Side-chain replacements in a minibinder against a bacterial toxin

Target, a bacterial toxin (possibly a single domain of it): MTSGQKGKRARTRPMRELRVSGPADRDIVSIAEYTTREFGERQARKCRDDFQACFRSLLDNPHLGRSAEELAPGLRRIRQQAHVVFYLPSDDAVLIVRVLHASMDFERRF

Starting binder: MKEKNRKIKDKFLKKYRKFSKGGMTEENIEEIKKDYEEYKKLVDDKEFTEALYEENSDAYIVFSYIVAKYDQ

The two are predicted to dock like this:
Amino acid sequence: MTSGQKGKRARTRPMRELRVSGPADRDIVSIAEYTTREFGERQARKCRDDFQACFRSLLDNPHLGRSAEELAPGLRRIRQQAHVVFYLPSDDAVLIVRVLHASMDFERRF
Amino acid sequence: MKEKNRKIKDKFLKKYRKFSKGGMTEENIEEIKKDYEEYKKLVDDKEFTEALYEENSDAYIVFSYIVAKYDQ
Repeated sequence: MTSGQKGKRARTRPMRELRVSGPADRDIVSIAEYTTREFGERQARKCRDDFQACFRSLLDNPHLGRSAEELAPGLRRIRQQAHVVFYLPSDDAVLIVRVLHASMDFERRF
Repeated sequence: MKEKNRKIKDKFLKKYRKFSKGGMTEENIEEIKKDYEEYKKLVDDKEFTEALYEENSDAYIVFSYIVAKYDQ
């Protein structure tokens, strides 16, 4: 057993896998497109980076968000600025279910 | 919205309302997910999803959960 392989694996591999549902991926793309149109590419890049940082935090601590079990077994949610990330943790993974605007009713008004 | 999609929405909402009383269980999700193949086709349909959300936002989240969870 060599220390080099042990150290390399410990430094470069997350303990859990990040999985993004098809719908969530499209949510993120849509947010990026809207943000680019309304606020420019710099803001859209920052927004994308912030989502990535949020998802990494969930890999570290899947219970960082709040329970949404009233909606579905094991479901959780975490606020990320103007959006809510709905996610489903398991022993091996965090599944990002959807990324929705925090005030969906607010957007429908106008 | 197409008539068949409206019927799928109404059917889903009826099942959701029936099975969500007292909280959504795995057994209730199993009953709702029997129609998964229809839902999968509609999860990206903006007209359908906006109409579902407007009628019941929690139902929309449950709809999305089912499609996302079983798409793996």

All structures and binding effects here were computed rather than measured, and they may be mistaken.

1. The predicted binding verdict on I61S in the binder was much worse, and the starting design remained the parent sequence. I61, in helix 4, had rested against the target's L71 and F86, whereas the serine mutant could not be placed reliably on the target. A small hydroxyl side chain probably left these hydrophobic residues without a suitable partner.

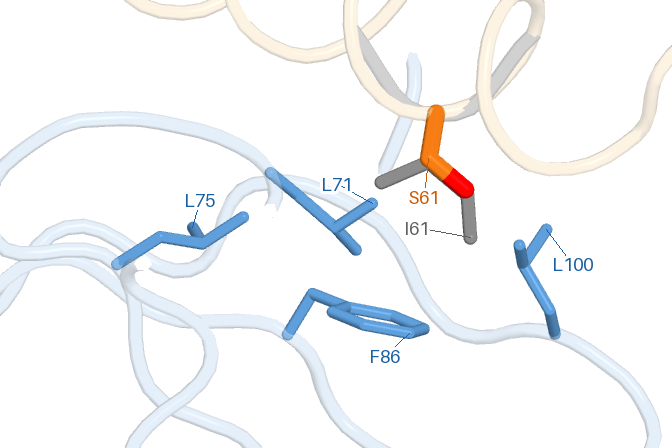
I61S overlaid on the parent's pose, with the old side chain gray, the new one orange and target L71, L75, F86 and L100 blue. Here and below, any dashes link polar atoms that lie close in one sampled model; the discussion ignores those that don't recur across predictions.

2. Owing to Y70F, the modelled complex strengthened, and this mutant became the parent sequence. Neither ring at this helix 4 position made lasting contact with the target, although the binder's Y65 gained a contact with target P73. Any benefit from removing the hydroxyl was presumably indirect.

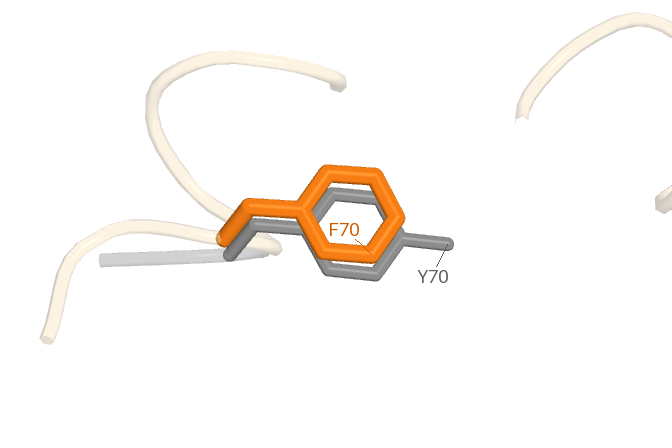
Y70F, with no target residue near enough to be shown.

3. Taken on its own, V62N appeared to strongly disfavor predicted binding and was dropped. V62, in helix 4, had lain against target L71. Asparagine instead hydrogen-bonded to that residue's backbone, and the binder's M24 picked up target A72. The new bond probably did not repay the lost hydrophobic contact and the cost of stripping water from an amide.

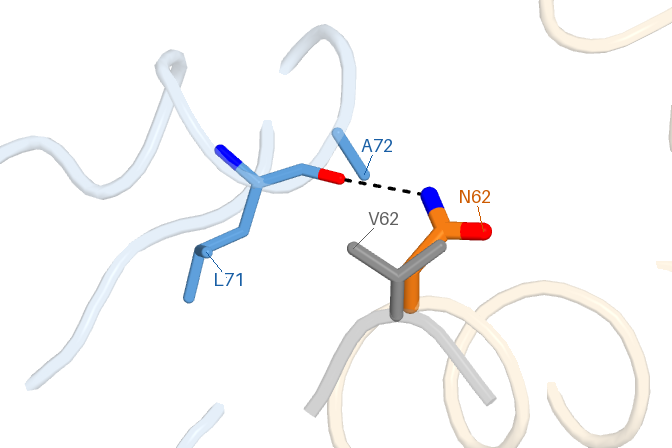
V62N beside target L71 and A72.

4. For M24F, the computed verdict was weaker binding, so methionine stayed. This binder loop residue moved from target L71 to P73, while the binder's E26 lost its own contact with P73 and its I61 gained one with target F106. The rigid ring may have given up a useful leucine contact only to displace a neighbor.

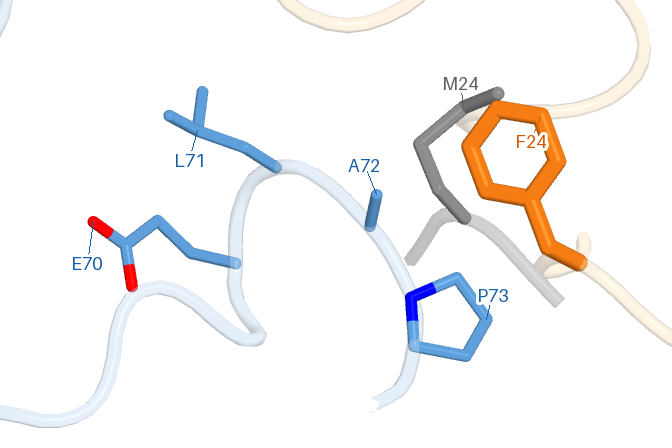
M24F with target E70, L71, A72 and P73.

5. With A68M, the predicted complex weakened greatly, and the parent sequence was kept. A68, in helix 4, had fitted against target V97. Methionine reached to target S21 and L95 instead, and the hydrogen bond from binder S64 to target R98 disappeared. The longer side chain probably did not fit where a methyl group had let the helix sit close.

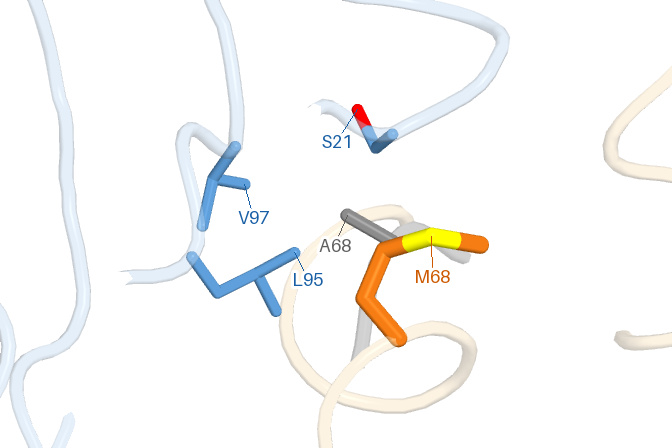
A68M among target S21, L95 and V97.

6. By itself, K69G appeared highly unfavorable to modelled binding and was discarded. K69, in helix 4, had leaned on target L88, and the mutant had no dependable bound arrangement. Glycine removed the hydrocarbon stretch that lysine can lay against a leucine, and its flexibility may also have loosened the helix.

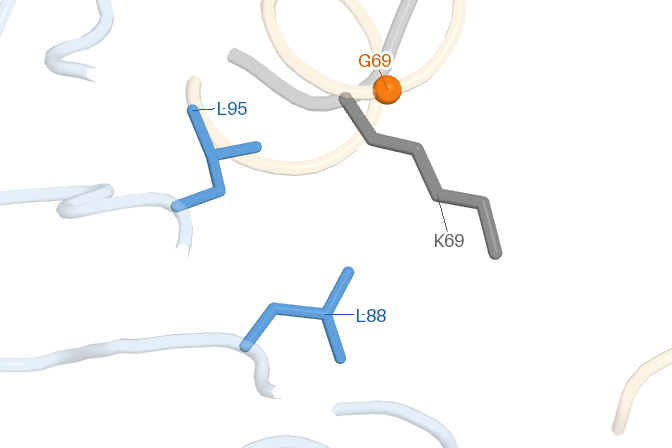
K69G near target L88 and L95.

7. The verdict on Y53T was roughly steady predicted binding, and the replacement was not adopted. Y53, in helix 3, had pressed on target M104, which threonine only grazed. Binder Y60, I61 and Y65 gained contacts with target M104, F106 and L75, respectively, while binder M24 lost target L71. These gains and losses may have cancelled out.

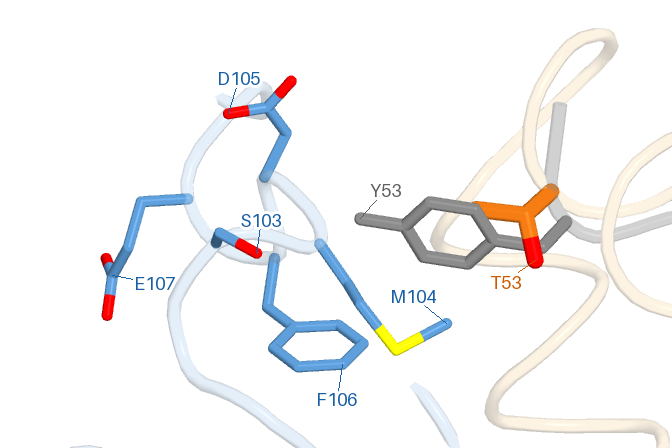
Y53T alongside target residues S103 to E107.

8. Owing to Y65R, the computed complex became far weaker, and tyrosine was retained. Y65, in helix 4, had contacted target A72, P73 and L88 and hydrogen-bonded to the P73 backbone. With arginine, the binder's placement became uncertain. A flexible, charged side chain was probably a poor substitute for a ring on this largely nonpolar surface.

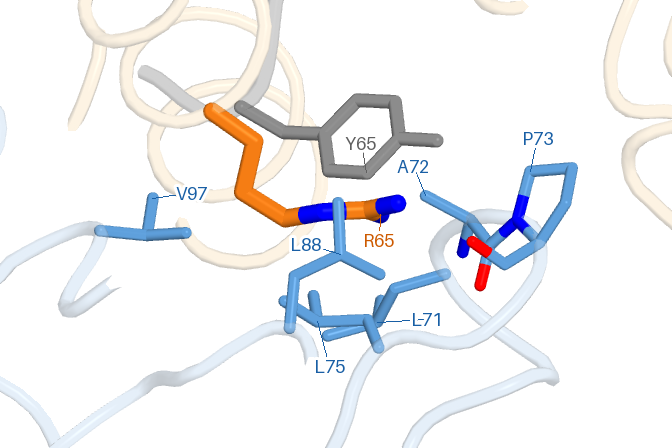
Y65R overlaid on the parent's pose, with target L71, A72, P73, L75, L88 and V97.

9. In isolation, S64A appeared to disfavor predicted binding heavily and was set aside. S64, in helix 4, had both touched target R98 and hydrogen-bonded to it. Alanine still touched the arginine but could not form the bond. The likely problem was that it gave up an interaction and offered no additional surface in return.

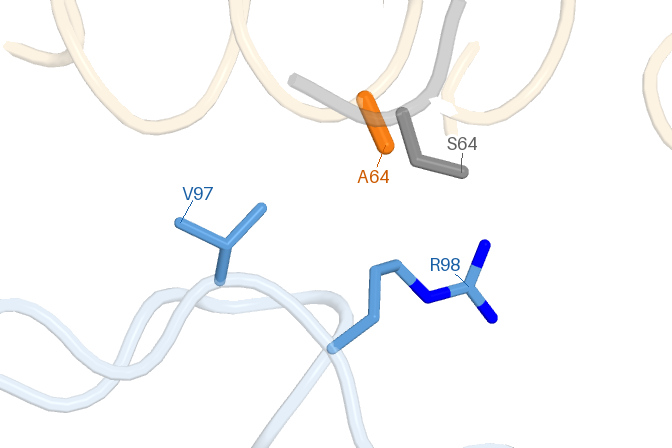
S64A next to target V97 and R98.

10. The modelled verdict on I61V was worsened binding, leaving the parent sequence unchanged. In the parent, this helix 4 isoleucine reached target L71, F86 and L100; valine, one carbon shorter, kept L71 and F86 but missed L100. The penalty was smaller than with serine, suggesting that both hydrophobicity and reach mattered here.

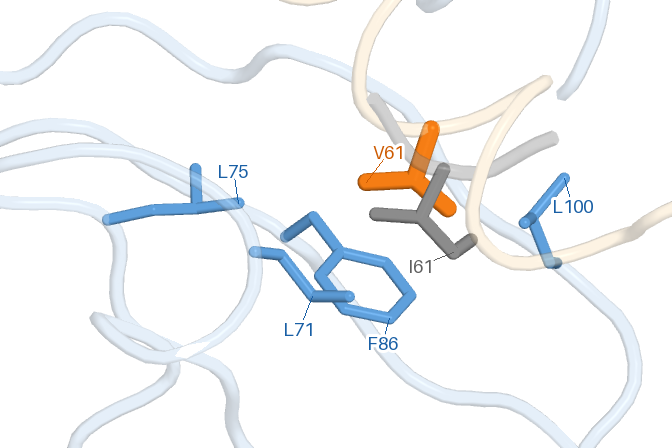
I61V facing target L71, L75, F86 and L100.

11. As a result of K69Q, the predicted complex weakened, so lysine stayed. Both side chains lay against target L88 from helix 4, and the contacts therefore did not explain the loss. Glutamine cost less than glycine had, which would fit a preference for a long side chain, with lysine's charge or extra hydrocarbon perhaps contributing.

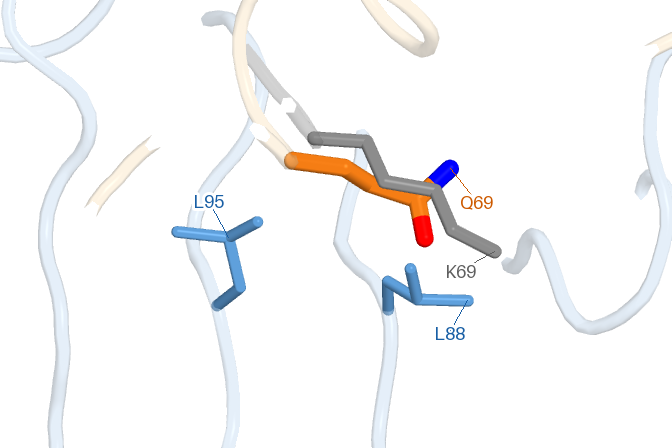
K69Q beside target L88 and L95.

12. Taken on its own, D71S appeared to favor computed binding, and it joined Y70F in the parent sequence. Neither aspartate nor serine engaged the target consistently, so no direct contact accounted for the gain. The position lay at the C-terminal end of helix 4, where a negative charge opposes the helix dipole, and removing that charge may have steadied the helix.

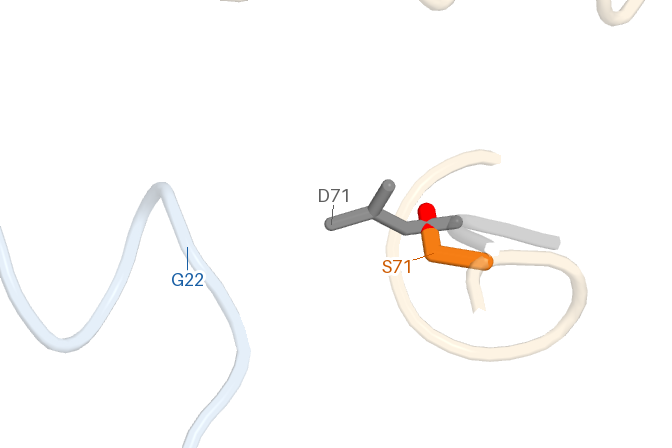
D71S with target G22.

13. For Y65F, the predicted verdict was much poorer binding, and the mutant was dropped. Phenylalanine kept the helix 4 tyrosine's contacts with target A72 and L88, but neither touched target P73 nor bonded to its backbone. Since only the hydroxyl had been removed, that group probably anchored the ring to the target loop. Together with Y65R, this suggested a need for both the ring and its polar tip.

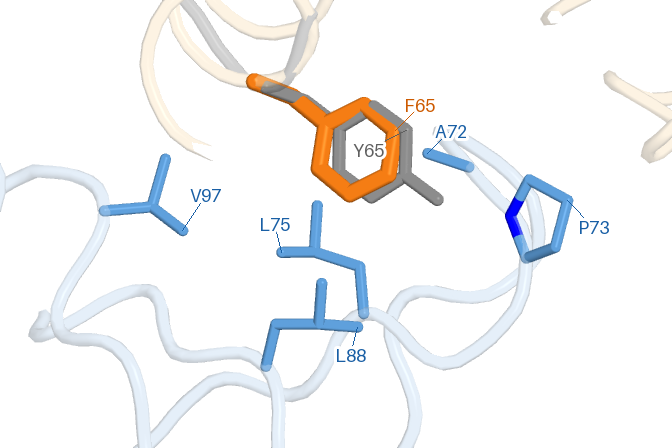
Y65F among target A72, P73, L75, L88 and V97.

14. Owing to S64F, the modelled complex grew stronger, and the replacement was carried forward with Y70F/D71S. Phenylalanine gave up serine's hydrogen bond to target R98 but stayed against that residue and also reached from helix 4 to target P23. Aromatic rings pair well with both arginine and proline, so the added surface probably more than repaid the lost bond, as alanine could not.

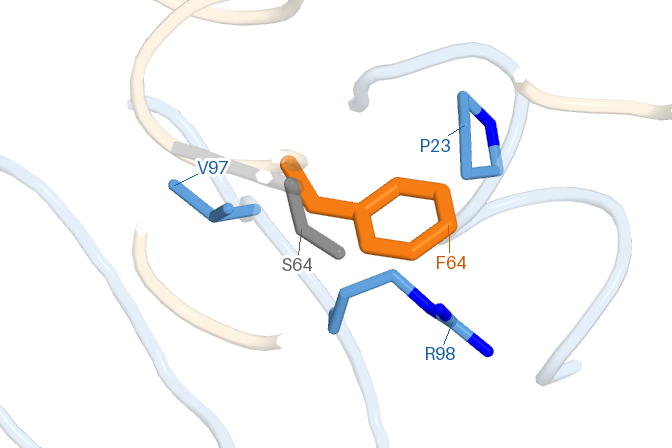
S64F with target P23, V97 and R98.

15. Considered alone, M24W appeared about neutral for predicted binding and was not kept. The loop methionine had touched target L71 and A72. Tryptophan held both, added target P73 and hydrogen-bonded to the L71 backbone. Keeping L71 may explain why it fared better than phenylalanine, although its extra contacts brought no clear gain.

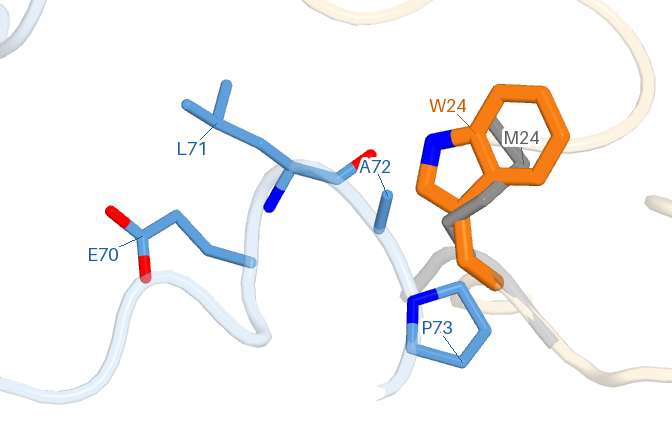
M24W against target E70, L71, A72 and P73.

16. The computed binding verdict on Q72V was little change, and the parent sequence stood. The binder's C-terminal glutamine had hydrogen-bonded to target R19 and touched target L95, whereas valine made no persistent contact. Those interactions probably contributed little, as is common at a mobile chain end.

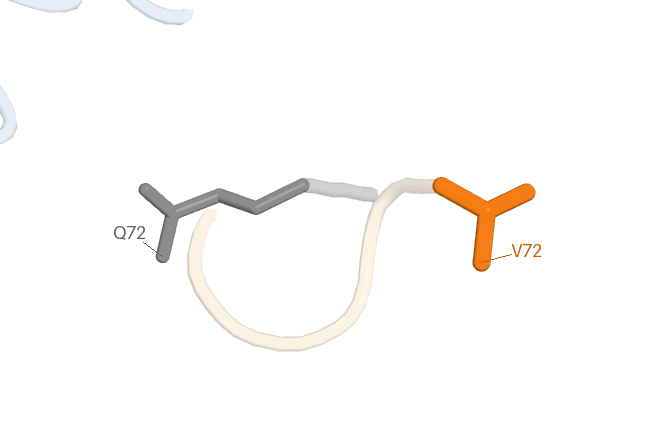
Q72V with the parent binder overlaid on the new pose and no target residue close enough to show.

17. With D58P, the predicted complex stayed about as strong as before, and aspartate was retained. D58, early in helix 4, had touched target L71 and formed a salt bridge with target R109; proline met target F106 instead. The new nonpolar contact may have offset the losses, and proline is often tolerated in a helix's first turn.

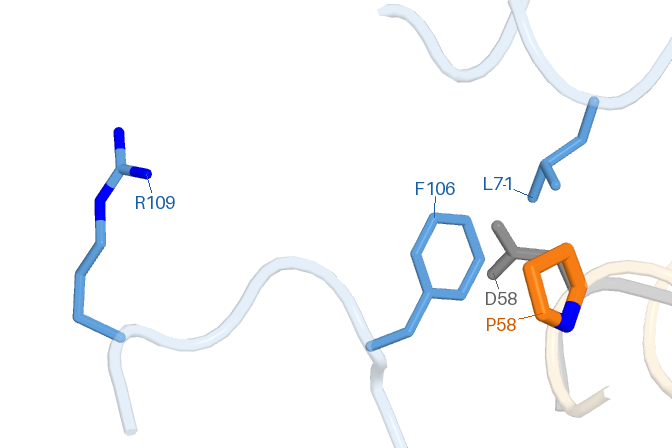
D58P near target L71, F106 and R109.

18. On its own, Y53F appeared essentially binding-neutral in the prediction and was not adopted. The helix 3 ring stayed on target M104, lost its hydrogen bond to that residue's backbone and gained a contact with target F106. As with threonine, the result suggested a tolerant position where tyrosine was dispensable.

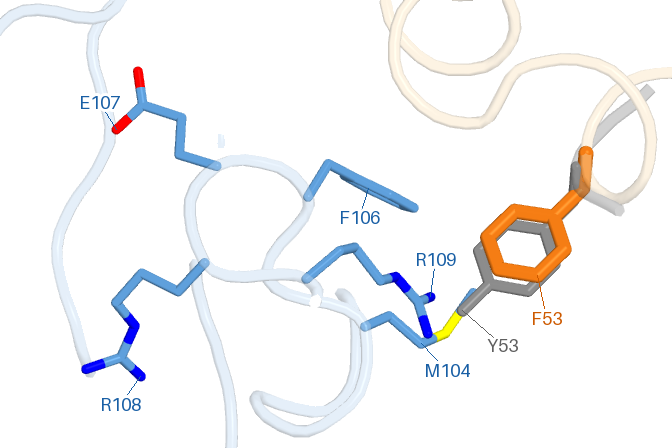
Y53F with target M104, F106, E107, R108 and R109.

The best design was S64F/Y70F/D71S, which had a confidently modelled interface and was predicted to bind far better than the starting binder.

Final binder: MKEKNRKIKDKFLKKYRKFSKGGMTEENIEEIKKDYEEYKKLVDDKEFTEALYEENSDAYIVFFYIVAKFSQ

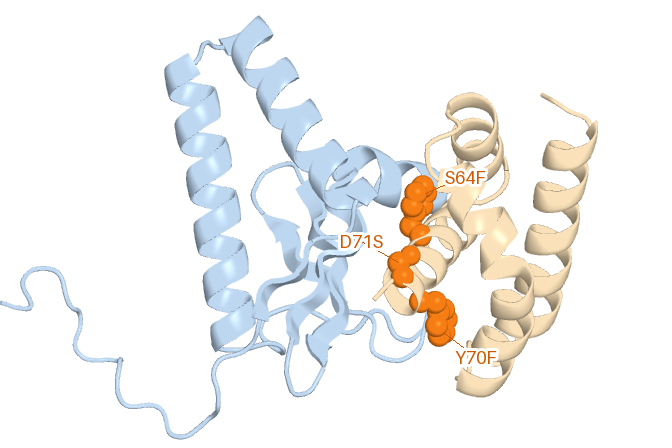
The final complex, with the target pale blue, the binder pale orange and the S64F/Y70F/D71S side chains as orange spheres.

Overall, the predictions favored a binder whose helix 4 covered the target's hydrophobic surface around L71, F86, L88 and V97. On the binder, they preferred isoleucine at 61 for its nonpolar reach, valine at 62, a small alanine at 68 and a long lysine at 69. Position 65 called for tyrosine, with its hydroxyl bonded to the backbone of target P73, and position 64 did best with phenylalanine against target P23 and R98. Binder F70 and S71 helped without lasting target contacts, while positions 53, 58 and 72 tolerated the replacements tried, and position 24 accepted tryptophan but not phenylalanine.

The predictions argued against polar side chains at binder positions 61 and 62, shortening 61 or 69, adding bulk at 68, replacing the tyrosine at 65, and removing the hydrogen bond at 64 without supplying new contact in its place.